Changes to a minibinder against a TetR family transcriptional regulator

The target, a TetR family transcriptional regulator from Sphingomonadaceae, or possibly one domain of it: MKTIAIFSSLAALALTACDTPAEEPPVVEEKLGDYSAVGTEPGWAVDIKGEEIAFTSQSGNDFTLAVQRMKKTDDGWEVKGFSDRHNINIYITTGVECNDGMSDRVYADTVKIEASENGTLNGCGGAFTESDAGPSA

The starting design, a helical minibinder of 93 residues: SPETEEERRARLFAFAREFLKRKGFYDEMKALGMTETKILIVMNELAQGLRSLEENGELLIDEEELEEYLGPATEEQMAVVRRVIEEFRREVQ

The two are predicted to dock like this:
């Protein structure tokens, strides 16, 4: 009776582990996550964490904004932030590589900002690599 | 001297805040469970509409876009927001 079984199922265990349904991501919503962008003429930086935006400028004021909207677009993301004194719109074009002109970094994304105090600002965002021997410059 | 962009925004935002308080809408929205941040978003959209009125002669407030900003919102909350927009149009036009 017992020999019938079955203890050949060790191979099935290995196969089960190779195609487990538990690899399905638990969250299907697409999220930007924490995000940083920089620009260089004029110098500026933006950091988006959760529902807060920190904006800094070498020649202007630093300020903190609440996120009003974070929206996935066909080309990337739009993030709108506000306070009682400032509005900002951040347009992220994902996958359009960007060099900031001041470093050897190549960023994954191109970023444009429309800021109520600063006007239009251009720069780079997302992950970066150093351009020491890469195809990007 | 000309008003800076920051001064203009503060003025328009303050007008929207005072409108909501004077008309009792601020208290009504709080009583319906709207967060302070959501009420501030309503103020921001009214202020942007005022900027459009001053610059272009037209009060532009997009209700569908505002509903997206406030979401999820209860039907009672959105009904108050729609009344806010209606009363604001009467106030400023």
């Amino acid at each position: 009776m017992k020999t019938i079984a079955i203890f050949s199922s060790l191979a099935a265990l290995a196969l089960t582990a190779c195609d487990t349904p538990a690899e399905e991501p638990p969250v299907v919503e697409e999220k930007l996550g924490d995000y940083s962008a920089v620009g260089t003429e004029p110098g500026w930086a933006v950091d988006i964490k959760g529902e807060e935006i920190a904006f800094t400028s070498q020649s202007g004021n630093d300020f903190t904004l609440a996120v009003q909207r974070m929206k996935k677009t066909d080309d990337g993301w739009e993030v709108k932030g506000f306070s009682d004194r400032h509005n900002i719109n951040i347009y992220i074009t994902t996958g359009v590589e960007c060099n900031d002109g001041m470093s050897d970094r190549v960023y994954a994304d191109t970023v444009k900002i429309e800021a109520s105090e600063n006007g239009t600002l251009n720069g780079c965002g997302g992950a970066f690599t150093e351009s020491d021997a890469g195809p990007s410059a | 001297s000309p008003e800076t962009e920051e001064e203009r925004r503060a003025r328009l935002f303050a007008f929207a805040r005072e409108f909501l308080k004077r008309k009792g809408f601020y208290d009504e929205m709080k009583a319906l469970g709207m967060t302070e941040t959501k009420i501030l978003i309503v103020m921001n959209e009214l202020a942007q509409g005022l900027r459009s009125l001053e610059e272009n002669g037209e009060l532009l407030i997009d209700e569908e876009e505002l509903e997206e900003y406030l979401g999820p919102a209860t039907e009672e909350q959105m009904a108050v927001v729609r009344r806010v927009i209606e009363e604001f149009r009467r106030e400023v036009q």

The site on the target comprised the strand residues Val67, Gln68, Arg69, Lys71, Lys80, Phe82 and Asn87, and the loop residues Ser83, Asp84, Arg85, His86, Ser116 and Glu117. Binder helix 1 lay along the loops, while helices 3 and 4 faced the strands. All structures and binding effects described here were computed, not measured at the bench. Each mutant was built on the best design so far, called the baseline, and compared with it.

1. The first mutant combined N44S and E45L in helix 3. Binder Asn44 had hydrogen-bonded to target Gln68 and Asn87 and rested against Phe82, while binder Glu45 had also hydrogen-bonded to Gln68. Once these changes were made, the predicted interaction was severely undermined, and both were dropped. No reliable bound arrangement emerged. Serine is shorter than asparagine and leucine's side chain cannot hydrogen-bond, so either could have disrupted this polar network.

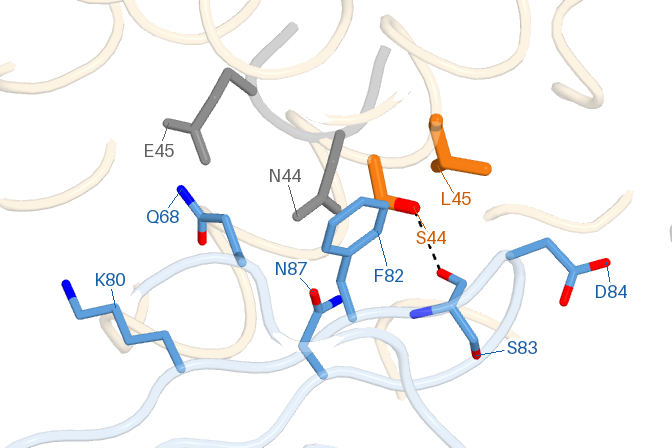
N44S and E45L near target Gln68, Phe82 and Asn87, with old side chains gray, new ones orange and target residues blue. Dashes in these pictures mark polar contacts in a single prediction; the discussion ignores those that don't recur across predictions.

2. A16I in helix 1 was paired with R90E in helix 5. Neither original residue had steadily touched the target. Scoring the pair suggested far poorer binding, so the baseline stood. The mutant could not be placed on the target with confidence. Interface contacts did not explain this, though added bulk or a reversed charge might have disturbed the binder's own fold.

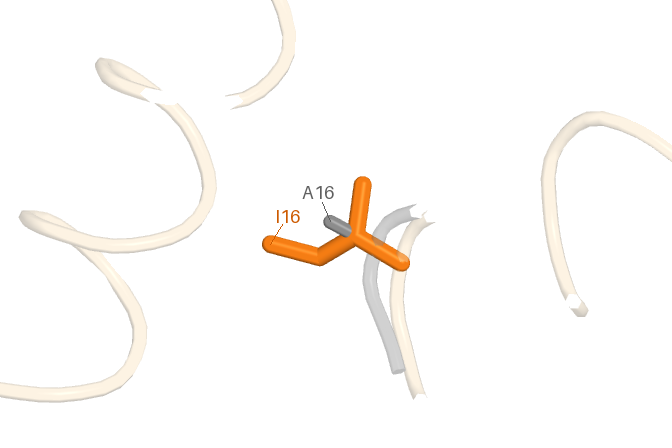
A16I drawn on the baseline's pose, with no target residue close enough to show.

3. E6A in helix 1 came with Q48E in helix 3. Binder Glu6 had lain against target Arg85 and His86, forming a salt bridge with Arg85 but sitting near the like-charged Glu117. Binder Gln48 had hydrogen-bonded to target Asn87. The changes were expected to raise affinity, and this mutant became the baseline. Ala6 only grazed its target neighbours, while Glu48 kept the bond to Asn87. Relief of repulsion from Glu117 may have helped, but neither change was tested alone.

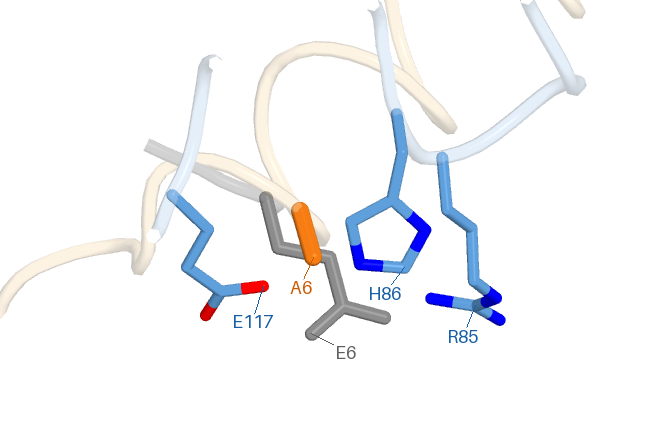
E6A beside target Arg85, His86 and Glu117.

4. R9V changed a helix 1 arginine that had hydrogen-bonded to the backbone of target Ser83 and His86 and leaned on Arg85, His86 and Asn87. With this change, the modelled interaction was greatly weakened, and the arginine stayed. Val9 still touched Arg85 and His86 but made no hydrogen bonds. A short, nonpolar side chain probably could not replace one that reached polar groups in and around the loop.

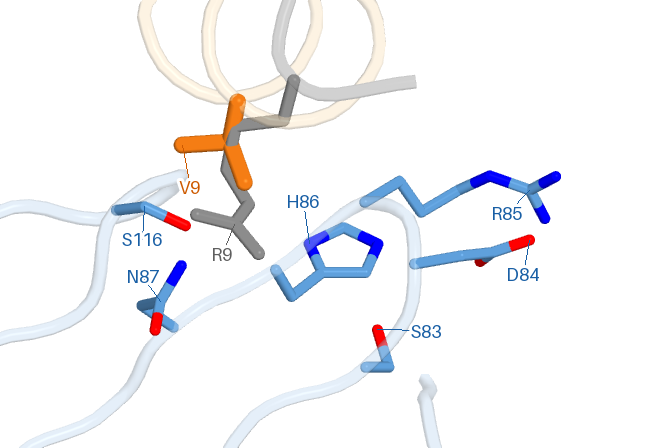
R9V beside target Ser83, Arg85, His86 and Asn87.

5. R9E was combined with E48N. Binder Arg9 had held the target's loop backbone at Ser83 and His86, and binder Glu48 had hydrogen-bonded to target Asn87. Scoring suggested much poorer binding, and neither change was kept. No dependable complex was predicted. Glutamate cannot donate hydrogen bonds as arginine does, and asparagine has less reach than glutamate, but the loss could not be assigned to either.

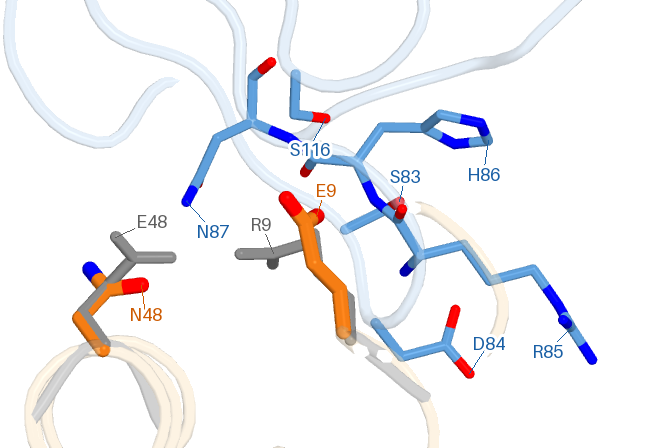
R9E and E48N drawn on the baseline's pose, near target Ser83, His86 and Asn87.

6. M43I in helix 3 and I85V in helix 5 replaced binder residues with no lasting target contact. Together they were expected to raise affinity, and both entered the baseline. The new side chains also stayed off the target, but binder Glu65 gained a salt bridge with target Arg69. Altered packing within the binder may have shifted helix 4, though this was only an inference about the pair.

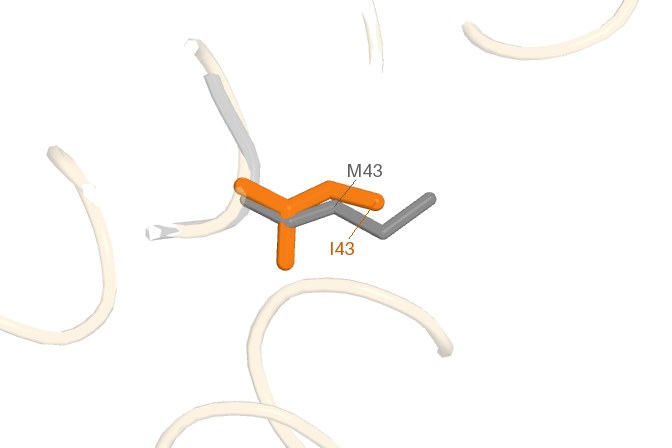
M43I, with no target residue near enough to be drawn.

7. N44Q lengthened by one methylene the binder side chain that had hydrogen-bonded to target Gln68 and Asn87 over Phe82. Once it was made, the predicted interaction was undermined, so Asn44 remained. Gln44 touched Phe82 but lost its hydrogen bonds. Binder Arg9 also lost backbone bonds to target Ser83 and Arg85, and binder Glu5 left target Ser116. Since the amide group was unchanged, the position probably required asparagine's particular length.

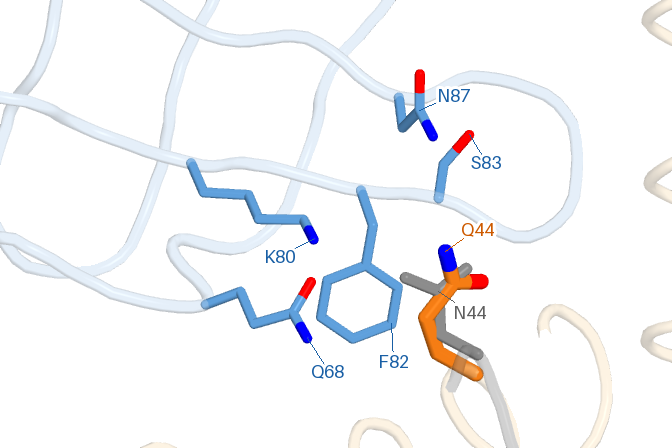
N44Q among target Gln68, Phe82 and Asn87.

8. E48I replaced a binder glutamate that by then formed a salt bridge with target Lys80 as well as its hydrogen bond to Asn87. Scoring this change suggested essentially unchanged binding, and the baseline was retained. Ile48 rested against Asn87, which binder Arg9 no longer touched. The polar bonds at position 48 seemed dispensable, perhaps because nonpolar contact made up for them.

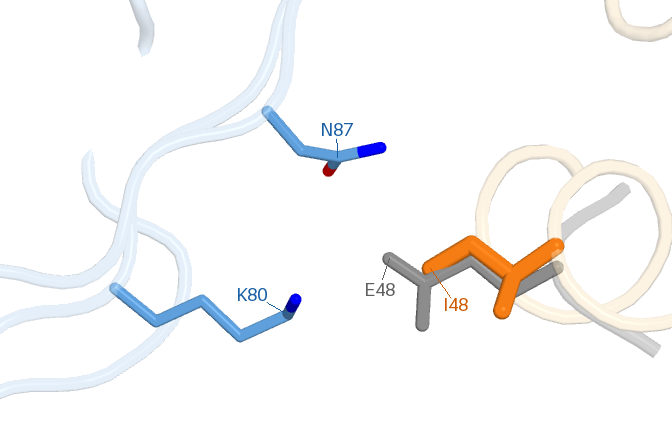
E48I beside target Lys80 and Asn87.

9. A6N and F13N both altered helix 1. Binder Ala6 had only brushed target Arg85, His86 and Glu117, whereas binder Phe13 had packed against target Phe82 and Asp84. The pair was expected to lower affinity sharply and was discarded. The mutant had no trustworthy placement on the target. Losing the aromatic contact with Phe82 was a plausible cause, although Asn6 could also have contributed.

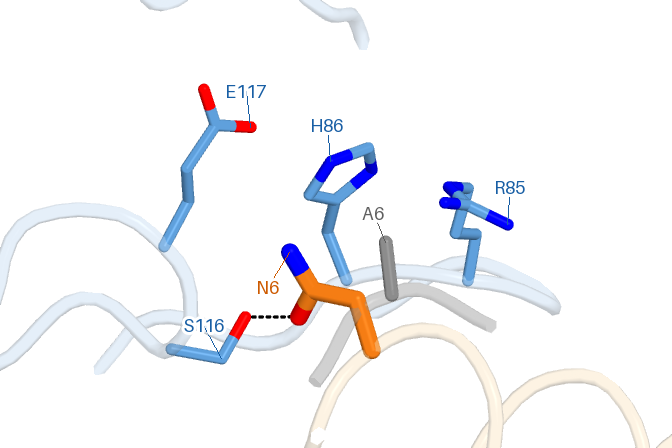
A6N near target Arg85, His86, Ser116 and Glu117.

10. Y69D changed a helix 4 tyrosine that had lain against target Gln68, Arg69 and Lys80. With aspartate in place, the predicted interaction was strengthened, giving a new baseline. Binder Asp69 still touched Gln68 and Arg69, now with a hydrogen bond to the former and a salt bridge to the latter. Binder Glu45 also gained a salt bridge with target Lys80. A small acid probably suited this positively charged patch better than an aromatic ring did.

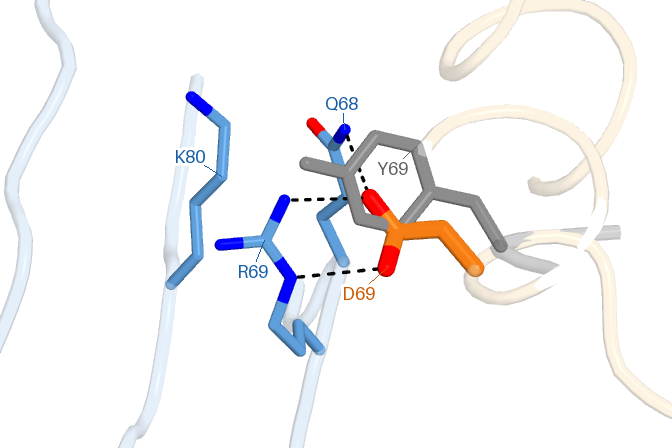
Y69D beside target Gln68, Arg69 and Lys80.

11. E68D shortened a helix 4 glutamate that had formed a salt bridge with target Lys71. Scoring suggested about the same binding, and the change was not adopted. Binder Asp68 had no steady target contact, while binder Ala6 and Glu65 picked up packing against target Arg85 and Arg69, respectively. The bridge to Lys71 may have been worth little, as is common for ion pairs exposed to water.

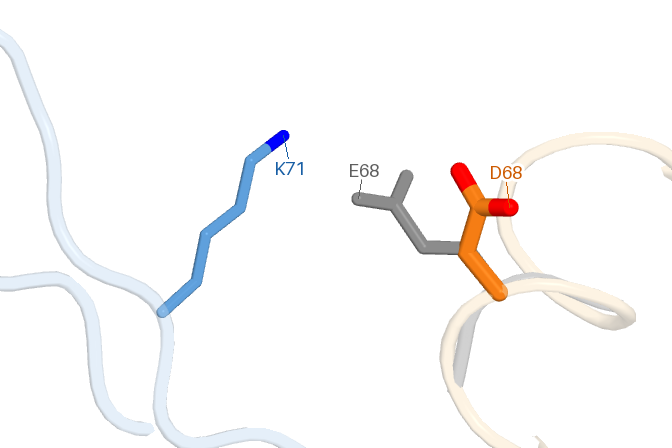
E68D near target Lys71.

12. E68S removed the charge from the same binder glutamate, the partner of target Lys71. It was expected to leave affinity intact, and the baseline stayed as it was. Ser68 made no persistent target contact. Binder Ala6 again settled against target Arg85, and binder Glu65 came near the like-charged target Glu78. Together with the previous mutant, this implied that neither length nor charge mattered much here.

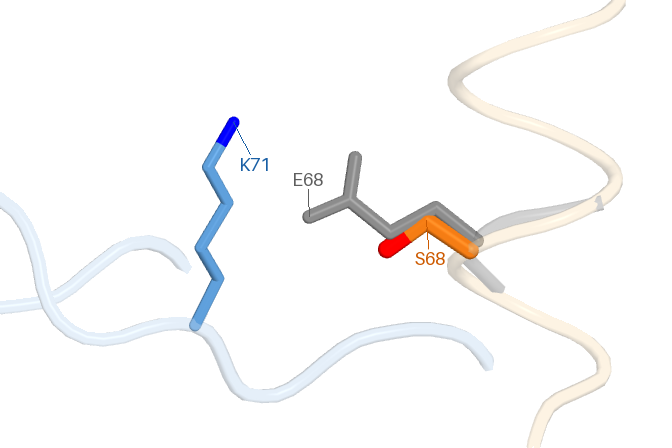
E68S near target Lys71.

13. E5I in helix 1 accompanied E65H in helix 4. Binder Glu5 had touched target Ser116, and binder Glu65 had been salt-bridged to target Arg69. Once both changes were made, the modelled interaction was preserved at about the baseline's level, and neither was kept. Ile5 lay against Ser116 and Glu117, and His65 against Arg69. Binder Glu45 and Glu48 lost their bridges to target Lys80. New packing may have offset the lost ion pairs, or those pairs may have contributed little.

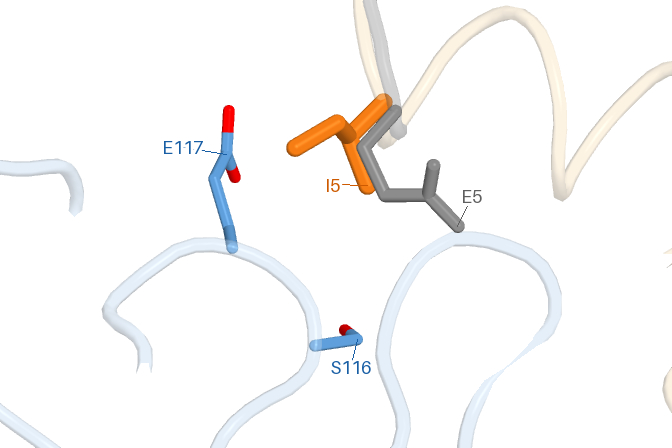
E5I beside target Ser116 and Glu117.

14. T35S removed a methyl group from a binder loop residue that had no regular contact with the target. Scoring suggested unchanged binding, so Thr35 was retained. Ser35 likewise stayed clear of the target, as would be expected of a conservative change away from the interface.

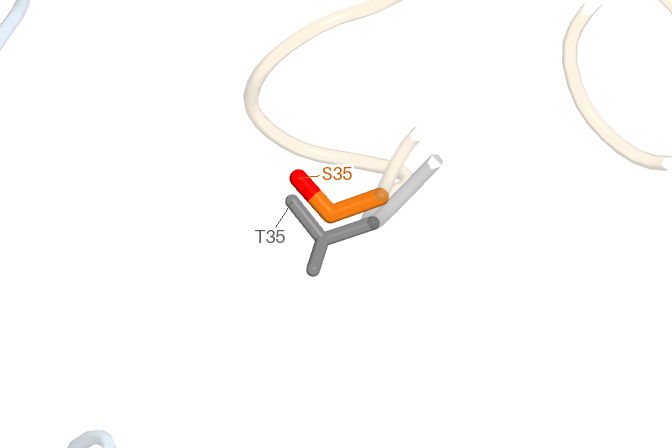
T35S, with no target residue within drawing range.

15. E65M replaced the binder glutamate that had been salt-bridged to target Arg69. The change was expected to leave affinity roughly intact and was not carried forward. Met65 packed against Arg69, much as histidine had. Position 65 apparently needed no charge, perhaps because binder Asp69 already offered that arginine an acidic partner.

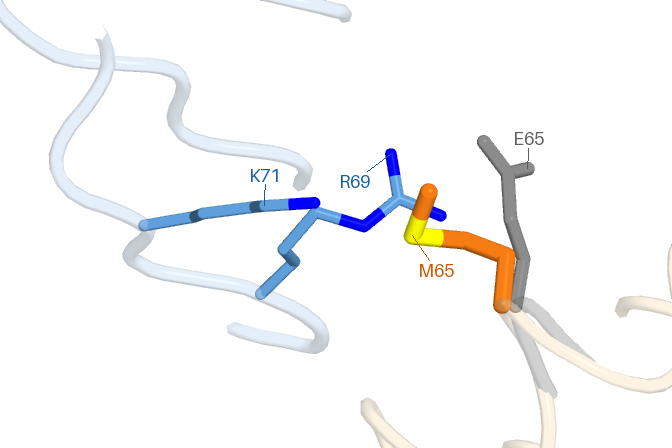
E65M near target Arg69 and Lys71.

16. L40F and E48W enlarged side chains in helix 3. Binder Leu40 had packed against target Phe82, and binder Glu48 had bonded to target Lys80 and Asn87. Once they were made, the predicted interaction was badly undermined, and the baseline stood. Phe40 still met Phe82, and Trp48 rested on Asn87. Binder Arg9 traded contact with target Asn87 for Asp84, and binder Glu5 left target Ser116. Since isoleucine had been tolerated at 48, excess bulk at either position was a likelier cause than the lost polar bonds.

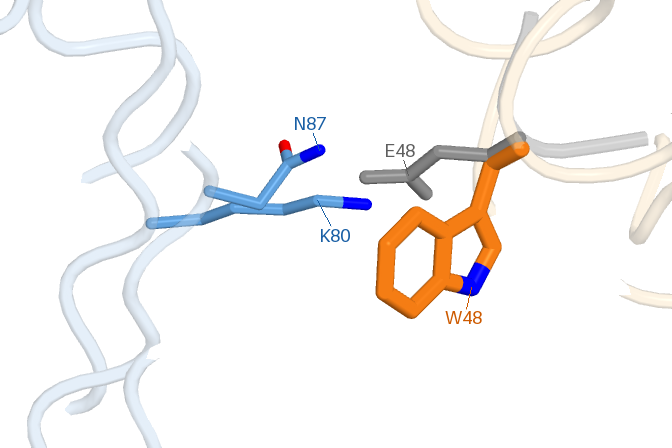
E48W beside target Lys80 and Asn87.

17. A6S was paired with R9E. Binder Ala6 had scarcely reached the target's loops, while binder Arg9 had hydrogen-bonded to the backbone of target Ser83 and His86. Scoring suggested unchanged binding, and the pair was not adopted. Ser6 packed against target Arg85 and His86, while Glu9 touched Arg85 and Ser116 and hydrogen-bonded to Asn87. Binder Glu48 gained packing on Asn87, but the links from binder Glu5, Ala10 and Glu45 to target Ser116, Asp84 and Lys80, respectively, were lost. Arginine was thus replaceable in this setting, perhaps because glutamate, unlike valine, could find another polar partner. The contrast with mutant 5 could have reflected the accompanying change or the different baseline.

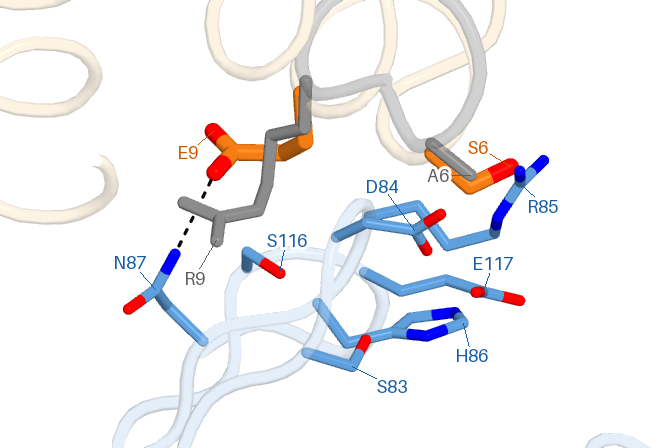
R9E and A6S near target Arg85, His86, Asn87 and Ser116.

18. R9V was combined with F13R. Binder Arg9 had bonded to the target's loop backbone, and binder Phe13 had rested against target Phe82 and Asp84. The pair was expected to lower affinity greatly and was rejected. Val9 touched only target Arg85. Arg13 kept its predecessor's neighbours and hydrogen-bonded to target Asn87 and the backbone of Ser83, Asp84 and His86. Binder Ala6 gained contact with Arg85, while binder Ala10 lost its backbone bond to Asp84. The new hydrogen bonds apparently did not compensate, but because R9V alone had been so costly, the effect of F13R remained unclear.

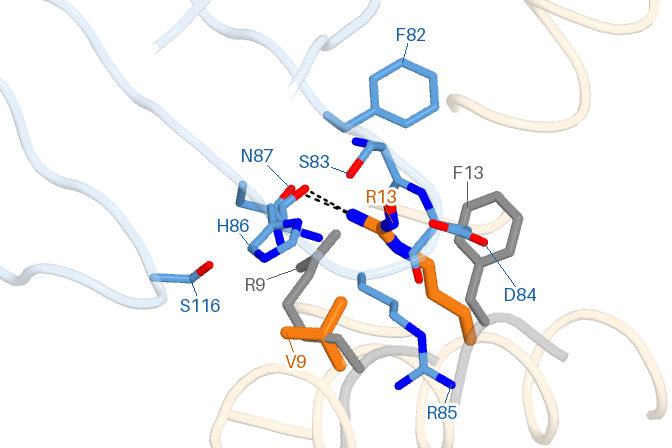
R9V and F13R near target Phe82, Ser83, Asp84, Arg85, His86 and Asn87.

The best design was mutant 10, which carried E6A, M43I, Q48E, Y69D and I85V. It had a confidently modelled interface and was predicted to bind far better than the starting design.

Its sequence: SPETEAERRARLFAFAREFLKRKGFYDEMKALGMTETKILIVINELAEGLRSLEENGELLIDEEELEEDLGPATEEQMAVVRRVVEEFRREVQ

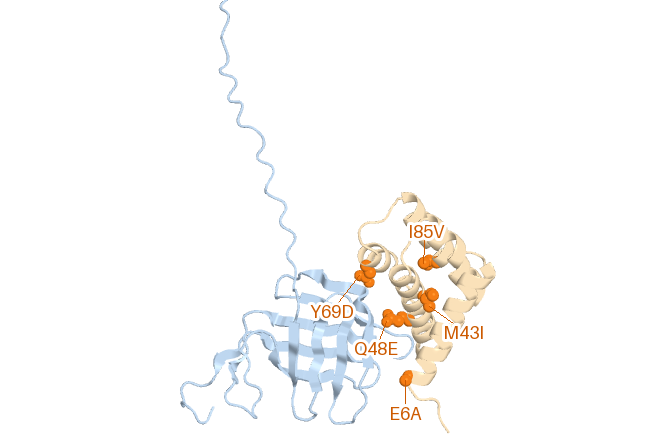
The whole final complex, with the target pale blue, the binder pale orange and side chains that differ from the start as orange spheres.

The predictions favored a binder that covered target Phe82 with nonpolar side chains and met the surrounding residues with well-placed polar ones. Binder Phe13, Leu40 and Ile41 supplied the cover, though none was tested alone. The clearest preferences were asparagine at binder position 44, bridging target Gln68 and Asn87; a long, hydrogen-bonding side chain at 9, with arginine holding the loop backbone and glutamate tolerated alongside Ser6; and aspartate at 69, facing target Gln68 and Arg69. Binder Glu45 added a hydrogen bond to Gln68. Positions 5, 35, 48, 65 and 68 accepted substitutions, and the salt bridges from the last three appeared optional.

The predictions argued against valine at 9 and glutamine at 44. They also disfavored, as pairs, aromatic bulk at 40 and 48, asparagine at 6 and 13, and the changes N44S with E45L and R9E with E48N. Residues away from the target deserved care too, since M43I with I85V improved predicted binding, whereas A16I with R90E sharply reduced it.